# Designing a minibinder against an Actinomycetes universal stress protein

The target is a universal stress protein from Actinomycetes, or possibly one domain of it.

Target sequence: MPQIILVGVDGSDSSRRAAETAASLAASTGATLHVMMAAEDRDRPAEGQYVGDVRIQSRAEAIATEIADALEGTAPNVQASPAHGKPADALVQVATDIGADLIVVGNRRVQGIGRLLGSVASDVAQHAPCDVYIVKTV

Starting minibinder: SKMDKEKMRKILRKIFKKLKIKGRFRVREKKNGKLLVKIESDSGETLLALVPPNGEIESAYAEGRLNDVVEELSKEVKKVLQ

Backbone model:
């Protein structure tokens, strides 16, 4: 049974549904759930910036925090943190760093490429250091 | 003293009036005692902040003019907890 589950989100309703599935798995197994979103270049904030004494979060960190907060009623221990870089690379790296037993991602489709998995799900499935659960959200 | 939902709502109402913010806010208490503060302006700008019980705002995200709210929030929390 997994003890540490990592779910990747991107702020879409589809990724939120994947996170809900991950929370249900965490609840049934007693695992800790980590919610993360990788910061993309166009949404990248000035990391380490302050307004007064307050550290400024990235948009990715804010979305992950909001999702983790919403899942506290479902899963026993939910954590959120940002990650940087390409989403699939970030998921693989964080999974390695925290010793994740399972990575959960949605099955985001790319129109015009038939039944191809989204690039994040495909890359994670190929390179992950652990089992990958791809949630059918579309 | 401890920062709680009622004190935070009072602070936010004061800031909305002072800065003439048009929108709404929501304050939720997390399991660990931290407050999650959300603001959504009528123009669609958002703010999210994590405020531990000691009032030292842990981190914030804010769009556009709501960055002014972050600065005021830090000041007001310090005043309330003195």
């Amino acid at each position: 049974m997994p003890q540490i589950i990592l779910v990747g989100v991107d702020g879409s309703d589809s990724s939120r549904r994947a996170a809900e599935t991950a929370a249900s798995l965490a609840a049934s197994t007693g695992a800790t759930l980590h919610v993360m979103m990788a910061a993309e270049d166009r949404d990248r904030p000035a990391e380490g910036q302050y307004v007064g004494d307050v550290r400024i979060q990235s948009r990715a960190e804010a979305i992950a925090t909001e999702i983790a907060d919403a899942l506290e009623g479902t899963a026993p221990n939910v954590q959120a943190s940002p990650a940087h870089g390409k989403p699939a690379d970030a998921l693989v790296q964080v999974a390695t760093d925290i010793g994740a037993d399972l990575i959960v991602v949605g099955n985001r489709r790319v129109q015009g490429i038939g039944r191809l998995l989204g690039s994040v799900a495909s890359d994670v499935a190929q390179h992950a250091p652990c089992d990958v659960y791809i949630v059918k959200t579309v | 003293s401890k920062m709680d939902k009622e004190k935070m709502r009072k602070i936010l109402r004061k800031i909305f009036k002072k800065l003439k913010i048009k929108g709404r806010f929501r304050v939720r208490e997390k399991k660990n005692g931290k407050l999650l503060v959300k603001i959504e302006s009528d123009s669609g700008e958002t703010l999210l902040a994590l405020v531990p019980p000691n009032g030292e705002i842990e981190s914030a995200y804010a769009e556009g003019r709501l960055n002014d709210v972050v600065e005021e929030l830090s000041k007001e929390v310090k005043k309330v907890l003195q």

All structures here are computer models, and every effect on binding is predicted from them rather than measured.

## Trial 1: Y61A

True or false: the Y61A variant is predicted to bind about as well as the incumbent, the best design so far, which here is the starting one?

False; it is predicted to bind worse. Binder Y61, on strand 4, lies against target Q57, S58, R59 and A62, where a loop runs into a helix. With alanine there, the model cannot place the binder reliably. The broad aromatic ring probably helps seat it in a way that a methyl group cannot. Y61 stays.

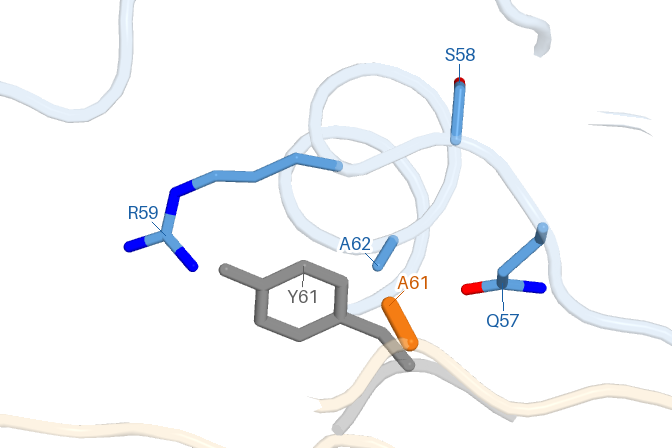
Y61A beside target Q57, S58, R59 and A62, with the old side chain gray, the new one orange and target residues blue. Dashes in these pictures mark polar contacts in a single prediction; some don't hold up in repeat predictions, and the text doesn't count them.

## Trial 2: V70Q

Does the V70Q variant retain less predicted affinity than the incumbent?

Yes, it retains less. Binder V70, on helix 2, rests on target strand residues V51 and V54, and the glutamine variant yields no dependable pose. A longer, polar side chain is likely a poor partner for this greasy patch, which offers its amide little to bond with. V70 is kept.

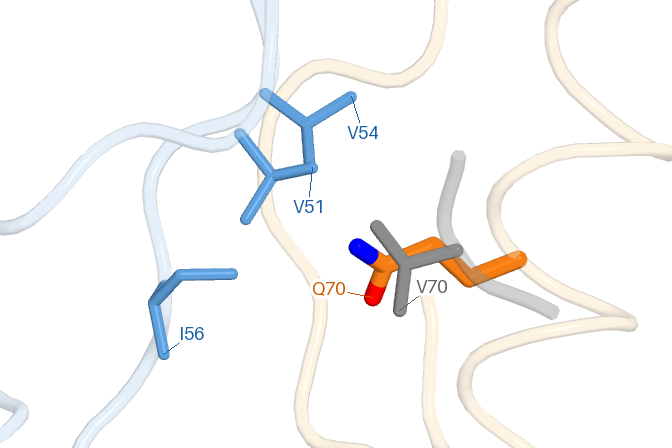
V70Q with target V51, V54 and I56.

## Trial 3: K38R

Would K38R be a predicted gain or loss for binding?

Neither. Lysine and arginine at this strand 2 position both form a salt bridge with target E66, so either positive group seems to serve. Binder L50 loses its contact with target T65, with no clear net cost. The incumbent stands.

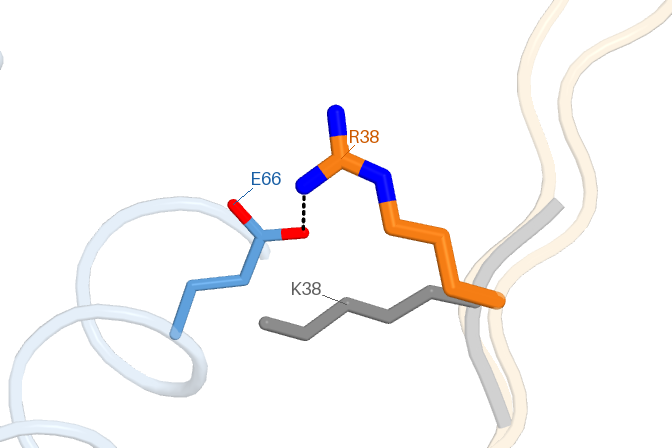
K38R with target E66.

## Trial 4: L48F

How does the L48F variant fare against the incumbent in the predictions?

About equally. Binder L48, on strand 3, packs against target A62, whereas phenylalanine only grazes it. Elsewhere, binder S59 gains contact with target R55, and binder N67 with target V51. These shifts may offset one another, and the extra bulk is not carried forward.

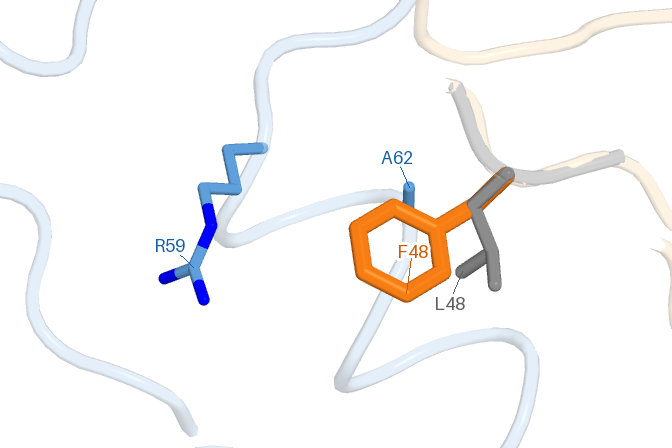
L48F with target R59 and A62, the old binder laid onto the new pose.

## Trial 5: E58Q

The E58Q variant and the incumbent are expected to bind about equally. True or false?

False; the variant is expected to bind better. Binder E58, in the loop before strand 4, hardly reaches target R55. Q58 makes a backbone-to-backbone hydrogen bond with it, and neighbouring binder S59 now packs against R55 too.

Since the new bond uses main-chain atoms, the amide side chain is not its source. Removing the negative charge may instead let the loop settle along the target strand. E58Q joins the incumbent.

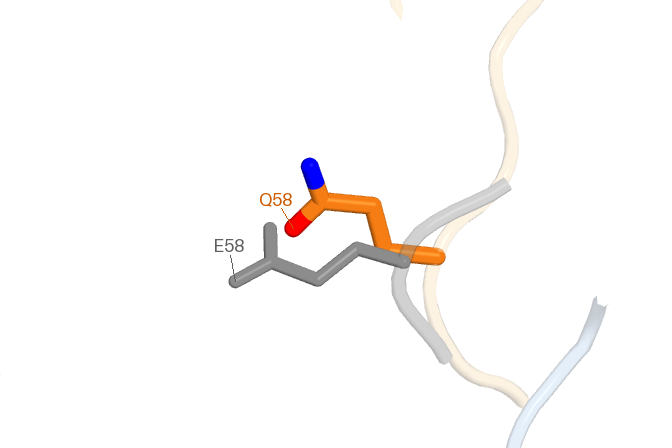
E58Q, with no target residue close enough to be drawn.

## Trial 6: S59E

Is the S59E variant predicted to hold less affinity than the incumbent?

No, it holds about the same. Binder S59, in the same loop, touches target R55 and Q57 and hydrogen-bonds to Q57. Glutamate keeps all this and adds a salt bridge with R55. The charge pair may only repay the cost of pulling those groups away from water. S59 remains.

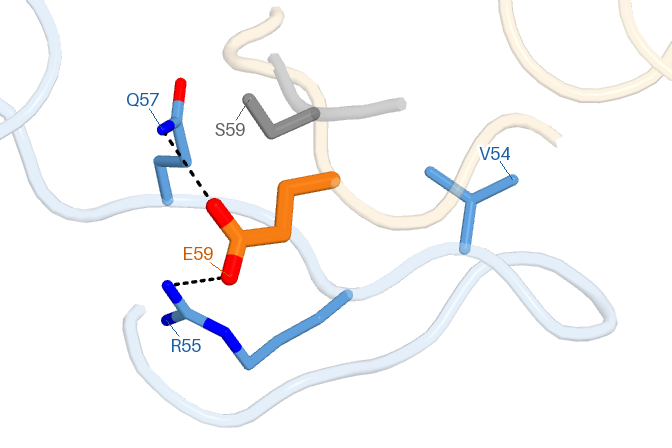
S59E with target V54, R55 and Q57.

## Trial 7: I57V

In the model, is I57V a gain or a loss for binding?

A loss. Binder loop residue I57 packs against target V54, and valine still does, so the contacts alone do not explain the drop. Being a carbon smaller, valine may cover the hydrophobic surface less fully. Isoleucine stays.

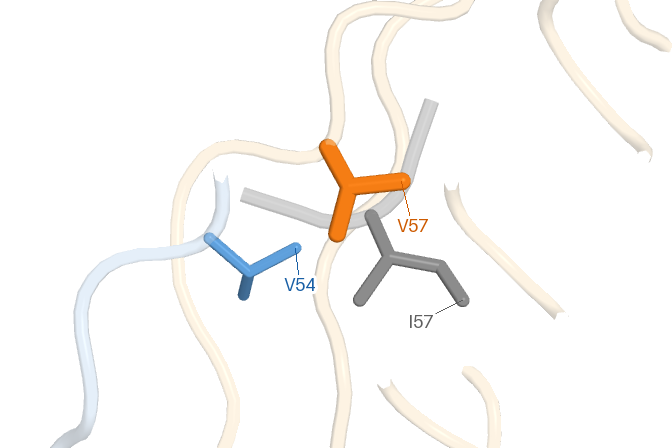
I57V with target V54.

## Trial 8: T46S

How does the predicted binding of T46S compare with the incumbent's?

It is better. Binder T46, on strand 3, only brushes target R59, and serine has no lasting target contact. The changes come elsewhere: binder K34 gains packing on target D69 and binder L50 on target E66, while binder Y61 loses target A62.

Dropping the methyl group may let the binder's sheet shift against the target helix, though that explanation is indirect. T46S is carried forward.

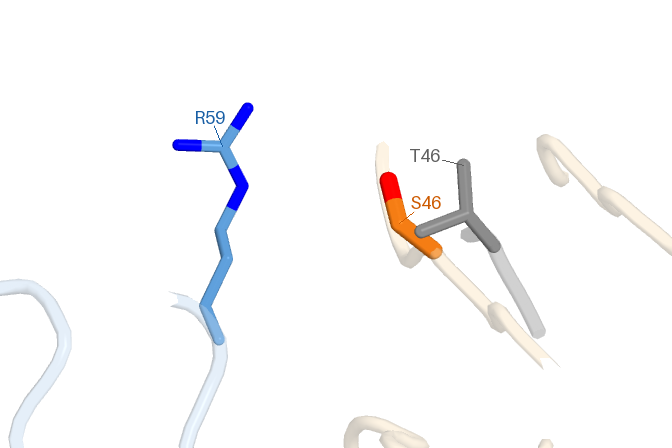
T46S with target R59.

## Trial 9: N67M

True or false: N67M leaves predicted binding about where the incumbent has it?

False; the variant is predicted to bind better. Binder N67, on helix 2, touches only target V51. Methionine keeps that contact and reaches target A46 and I56 as well.

A flexible, nonpolar chain plausibly suits these hydrophobic residues better than a short amide does. This agrees with trial 2, where putting an amide on the same patch hurts. N67M enters the incumbent.

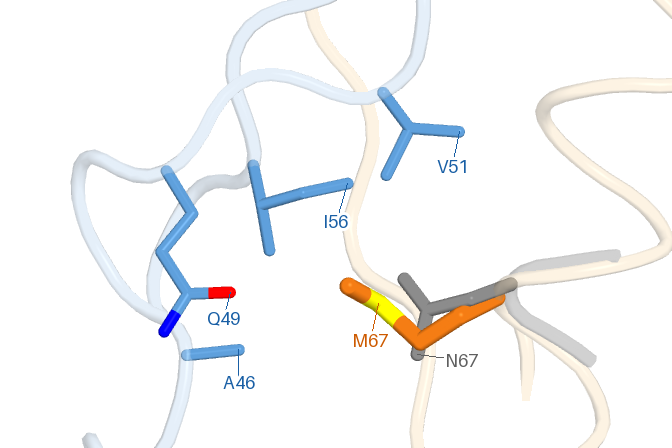
N67M with target A46, Q49, V51 and I56.

## Trial 10: L50H

Does the L50H variant keep less computed affinity than the incumbent?

Yes, it keeps less. Binder L50, on strand 3, now lies across target helix residues T65, E66 and D69. Histidine keeps T65 and hydrogen-bonds to D69, but gives up the packing on E66 and D69. Binder K38 regains a salt bridge with target E66, while binder N32 loses a hydrogen bond and binder K34 a salt bridge, both with target D69.

The new bond therefore seems to come at the expense of existing ones. Even beside acidic residues, a nonpolar side chain can fit well by lying on their carbon stems. L50 stays.

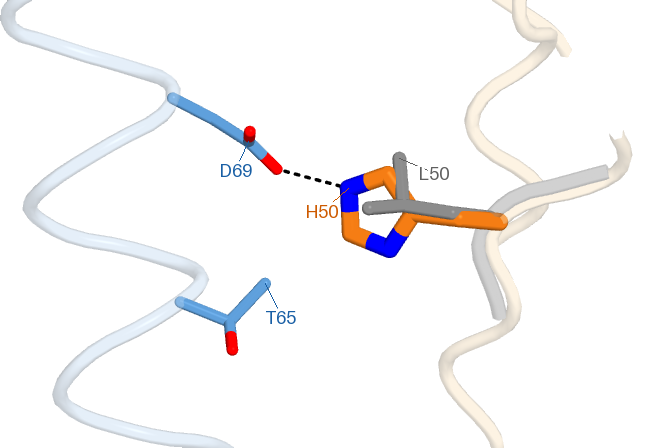
L50H with target T65 and D69, the old binder laid onto the new pose.

## Trial 11: L50F

Would the predictions count L50F as a gain or a loss?

A loss. Phenylalanine touches target T65, E66 and D69 just as leucine does, so the contacts give no clear reason. Together with the histidine result, this suggests that a flat, rigid ring fits here less well than a branched aliphatic chain. The incumbent is unchanged.

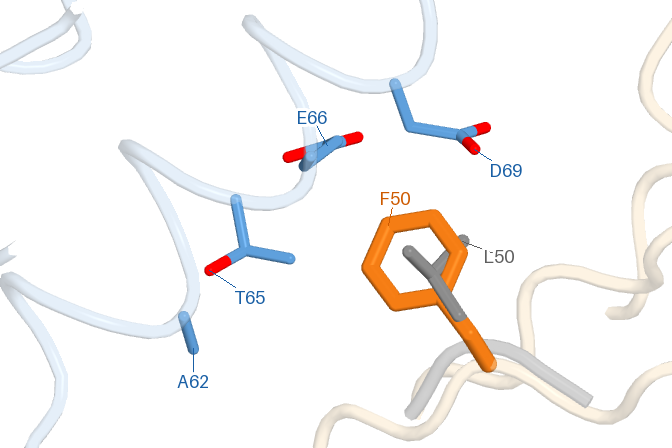
L50F with target A62, T65, E66 and D69.

## Trial 12: E71D

How is the E71D variant expected to fare against the incumbent?

About equally. Binder E71, on helix 2, touches target V51, and the shorter aspartate does too. Valine offers no partner for either charge, and the length of the acid appears to matter little. E71 is retained.

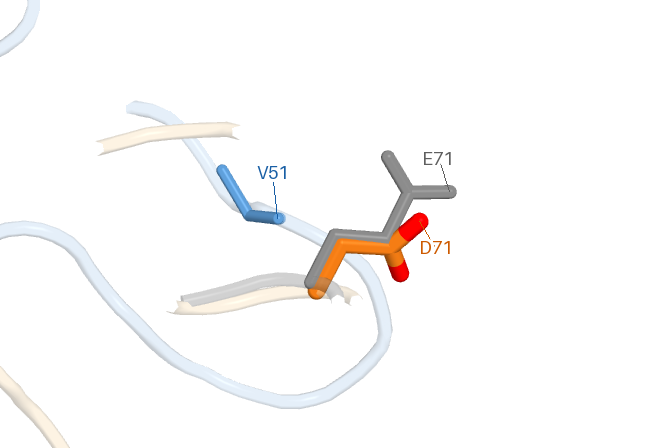
E71D with target V51.

## Trial 13: L50N/Q58V

The L50N/Q58V variant and the incumbent are modelled as binding about equally. True or false?

False; the variant is modelled as binding worse. Where binder L50 packs across target T65, E66 and D69, asparagine only skims T65 and D69. Binder K30 also loses its salt bridge with target E66. Binder V58 keeps the backbone hydrogen bond that Q58 makes with target R55.

The lost packing makes L50N the likelier cause, but the swaps come together and their effects cannot be separated. Neither is kept.

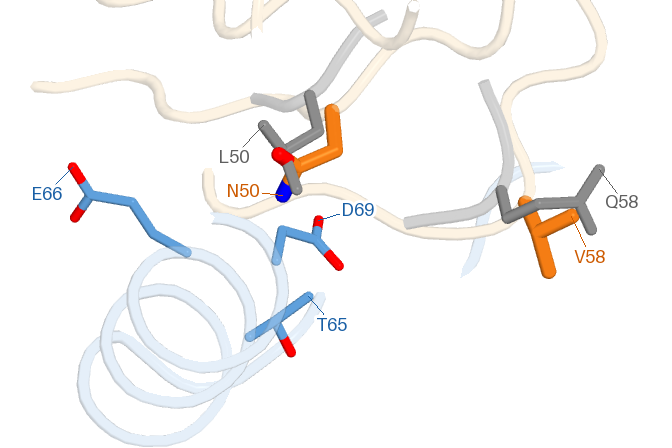
L50N/Q58V with target T65, E66 and D69.

## Trial 14: L48M/Q58K

Is the L48M/Q58K variant expected to have less affinity than the incumbent?

No, it is expected to have more. Binder L48 by now packs against target A62 and I63, and methionine extends that contact to E66. Binder K58 keeps the backbone bond to target R55.

Methionine's flexible reach may let it follow the helix in a way that phenylalanine in trial 4 does not. Lysine could also help, since its charge complements a largely acidic target site. Neither swap can be credited alone, and both pass into the incumbent.

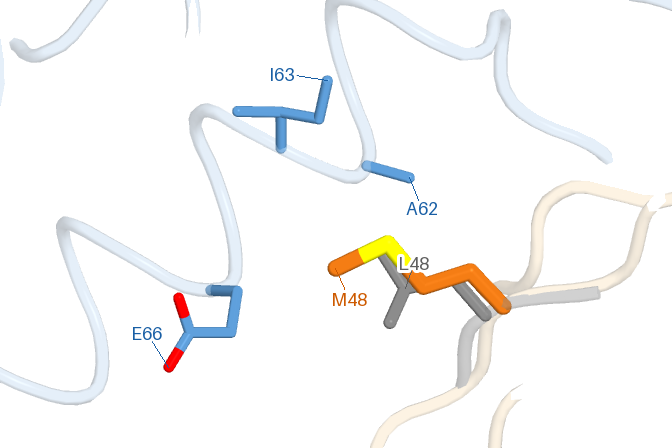
L48M with target A62, I63 and E66.

## Trial 15: K58L

Is K58L a gain or a loss for predicted binding?

Neither one. Leucine preserves the backbone hydrogen bond between binder position 58 and target R55, as glutamine, valine and lysine all do. A positive charge thus appears unnecessary here, and the main chain seems to do the work. K58 stays.

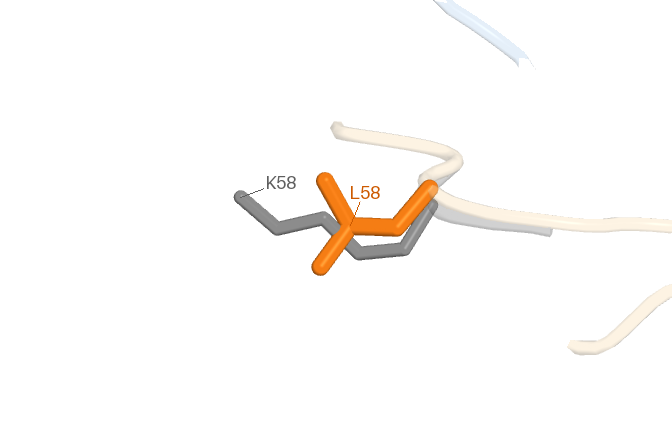
K58L, with no target residue near enough to be drawn.

## Trial 16: A62L

Briefly, how does the A62L variant fare in the model compared with the incumbent?

It fares far worse. The binder's own A62, on strand 4, has only glancing contact with target I56. Leucine packs against I56, but binder V70 loses that same residue, binder M67 loses target A46, and binder K30 loses its packing on target D69.

The larger side chain probably acts as a wedge, pushing helix 2 away from the hydrophobic patch and disturbing more distant contacts. The alanine is kept.

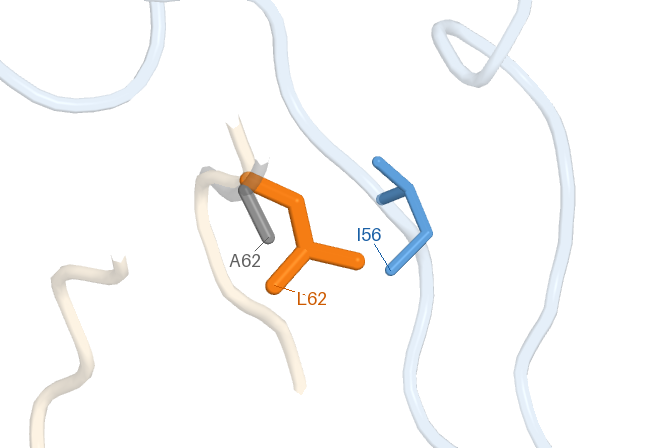
Binder A62L with target I56.

## Trial 17: L50F

True or false: with M48 and K58 now in the binder, the L50F variant is predicted to match the incumbent?

False; it is again predicted to bind worse. Phenylalanine still touches target T65, E66 and D69, but its neighbours rearrange. Binder K30 loses its salt bridge and binder L36 its packing with target E66, and binder K34 no longer packs on target D69.

In exchange, binder N32 hydrogen-bonds to target E72, binder K38 pairs with target E66, and binder Y61 touches target A62. These gains apparently do not make up for the ring's fit, and leucine stays.

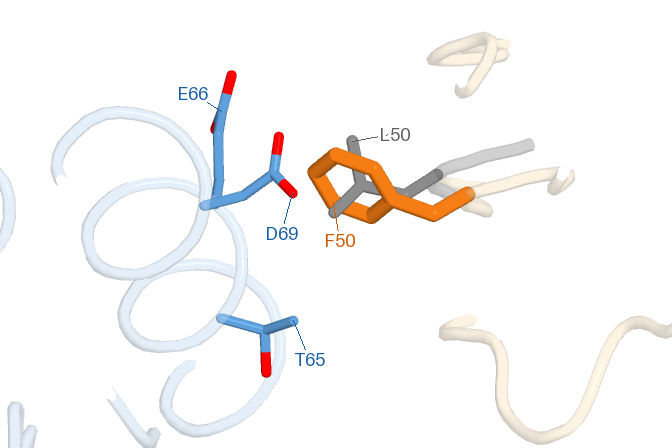
L50F with target T65, E66 and D69.

## The resulting design

The best design overall comes from trial 14 and carries T46S/L48M/E58K/N67M relative to the start. It is predicted to bind far better than the starting minibinder, and its interface is modelled with confidence.

Final sequence: SKMDKEKMRKILRKIFKKLKIKGRFRVREKKNGKLLVKIESDSGESLMALVPPNGEIKSAYAEGRLMDVVEELSKEVKKVLQ

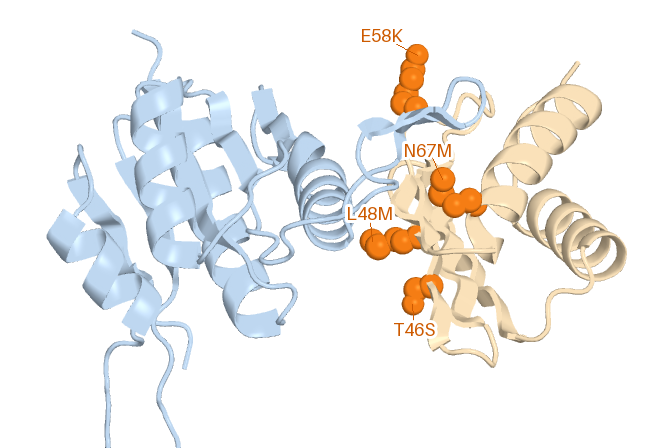
The whole final complex, with the target pale blue, the binder pale orange and the side chains that differ from the start as orange spheres.

## What this target wants from a binder

On the hydrophobic patch of target A46, V51, V54 and I56, the predictions favor nonpolar side chains with enough reach: binder I57, M67 and V70. They disfavor shortening binder I57 or making V70 polar. Binder position 62 is best left small, since leucine there gives the largest predicted setback.

Along target R55 and Q57, the models favor backbone pairing through binder positions 58 and 60. Position 58 accepts varied side chains, though glutamine beats the original glutamate. Binder Y61 is best kept large, covering target S58 and R59.

On the target helix, the predictions favor leucine at binder position 50 over a ring, and probably over a short polar group. Methionine fits at binder position 48, though its benefit is not isolated, and serine is preferred to threonine at 46. Around this packing, binder R28, K30 and K34 supply positive charge to target E66 and D69, while binder K78 pairs with target D53. An added contact brings no predicted advantage by itself, especially when it displaces those already in place.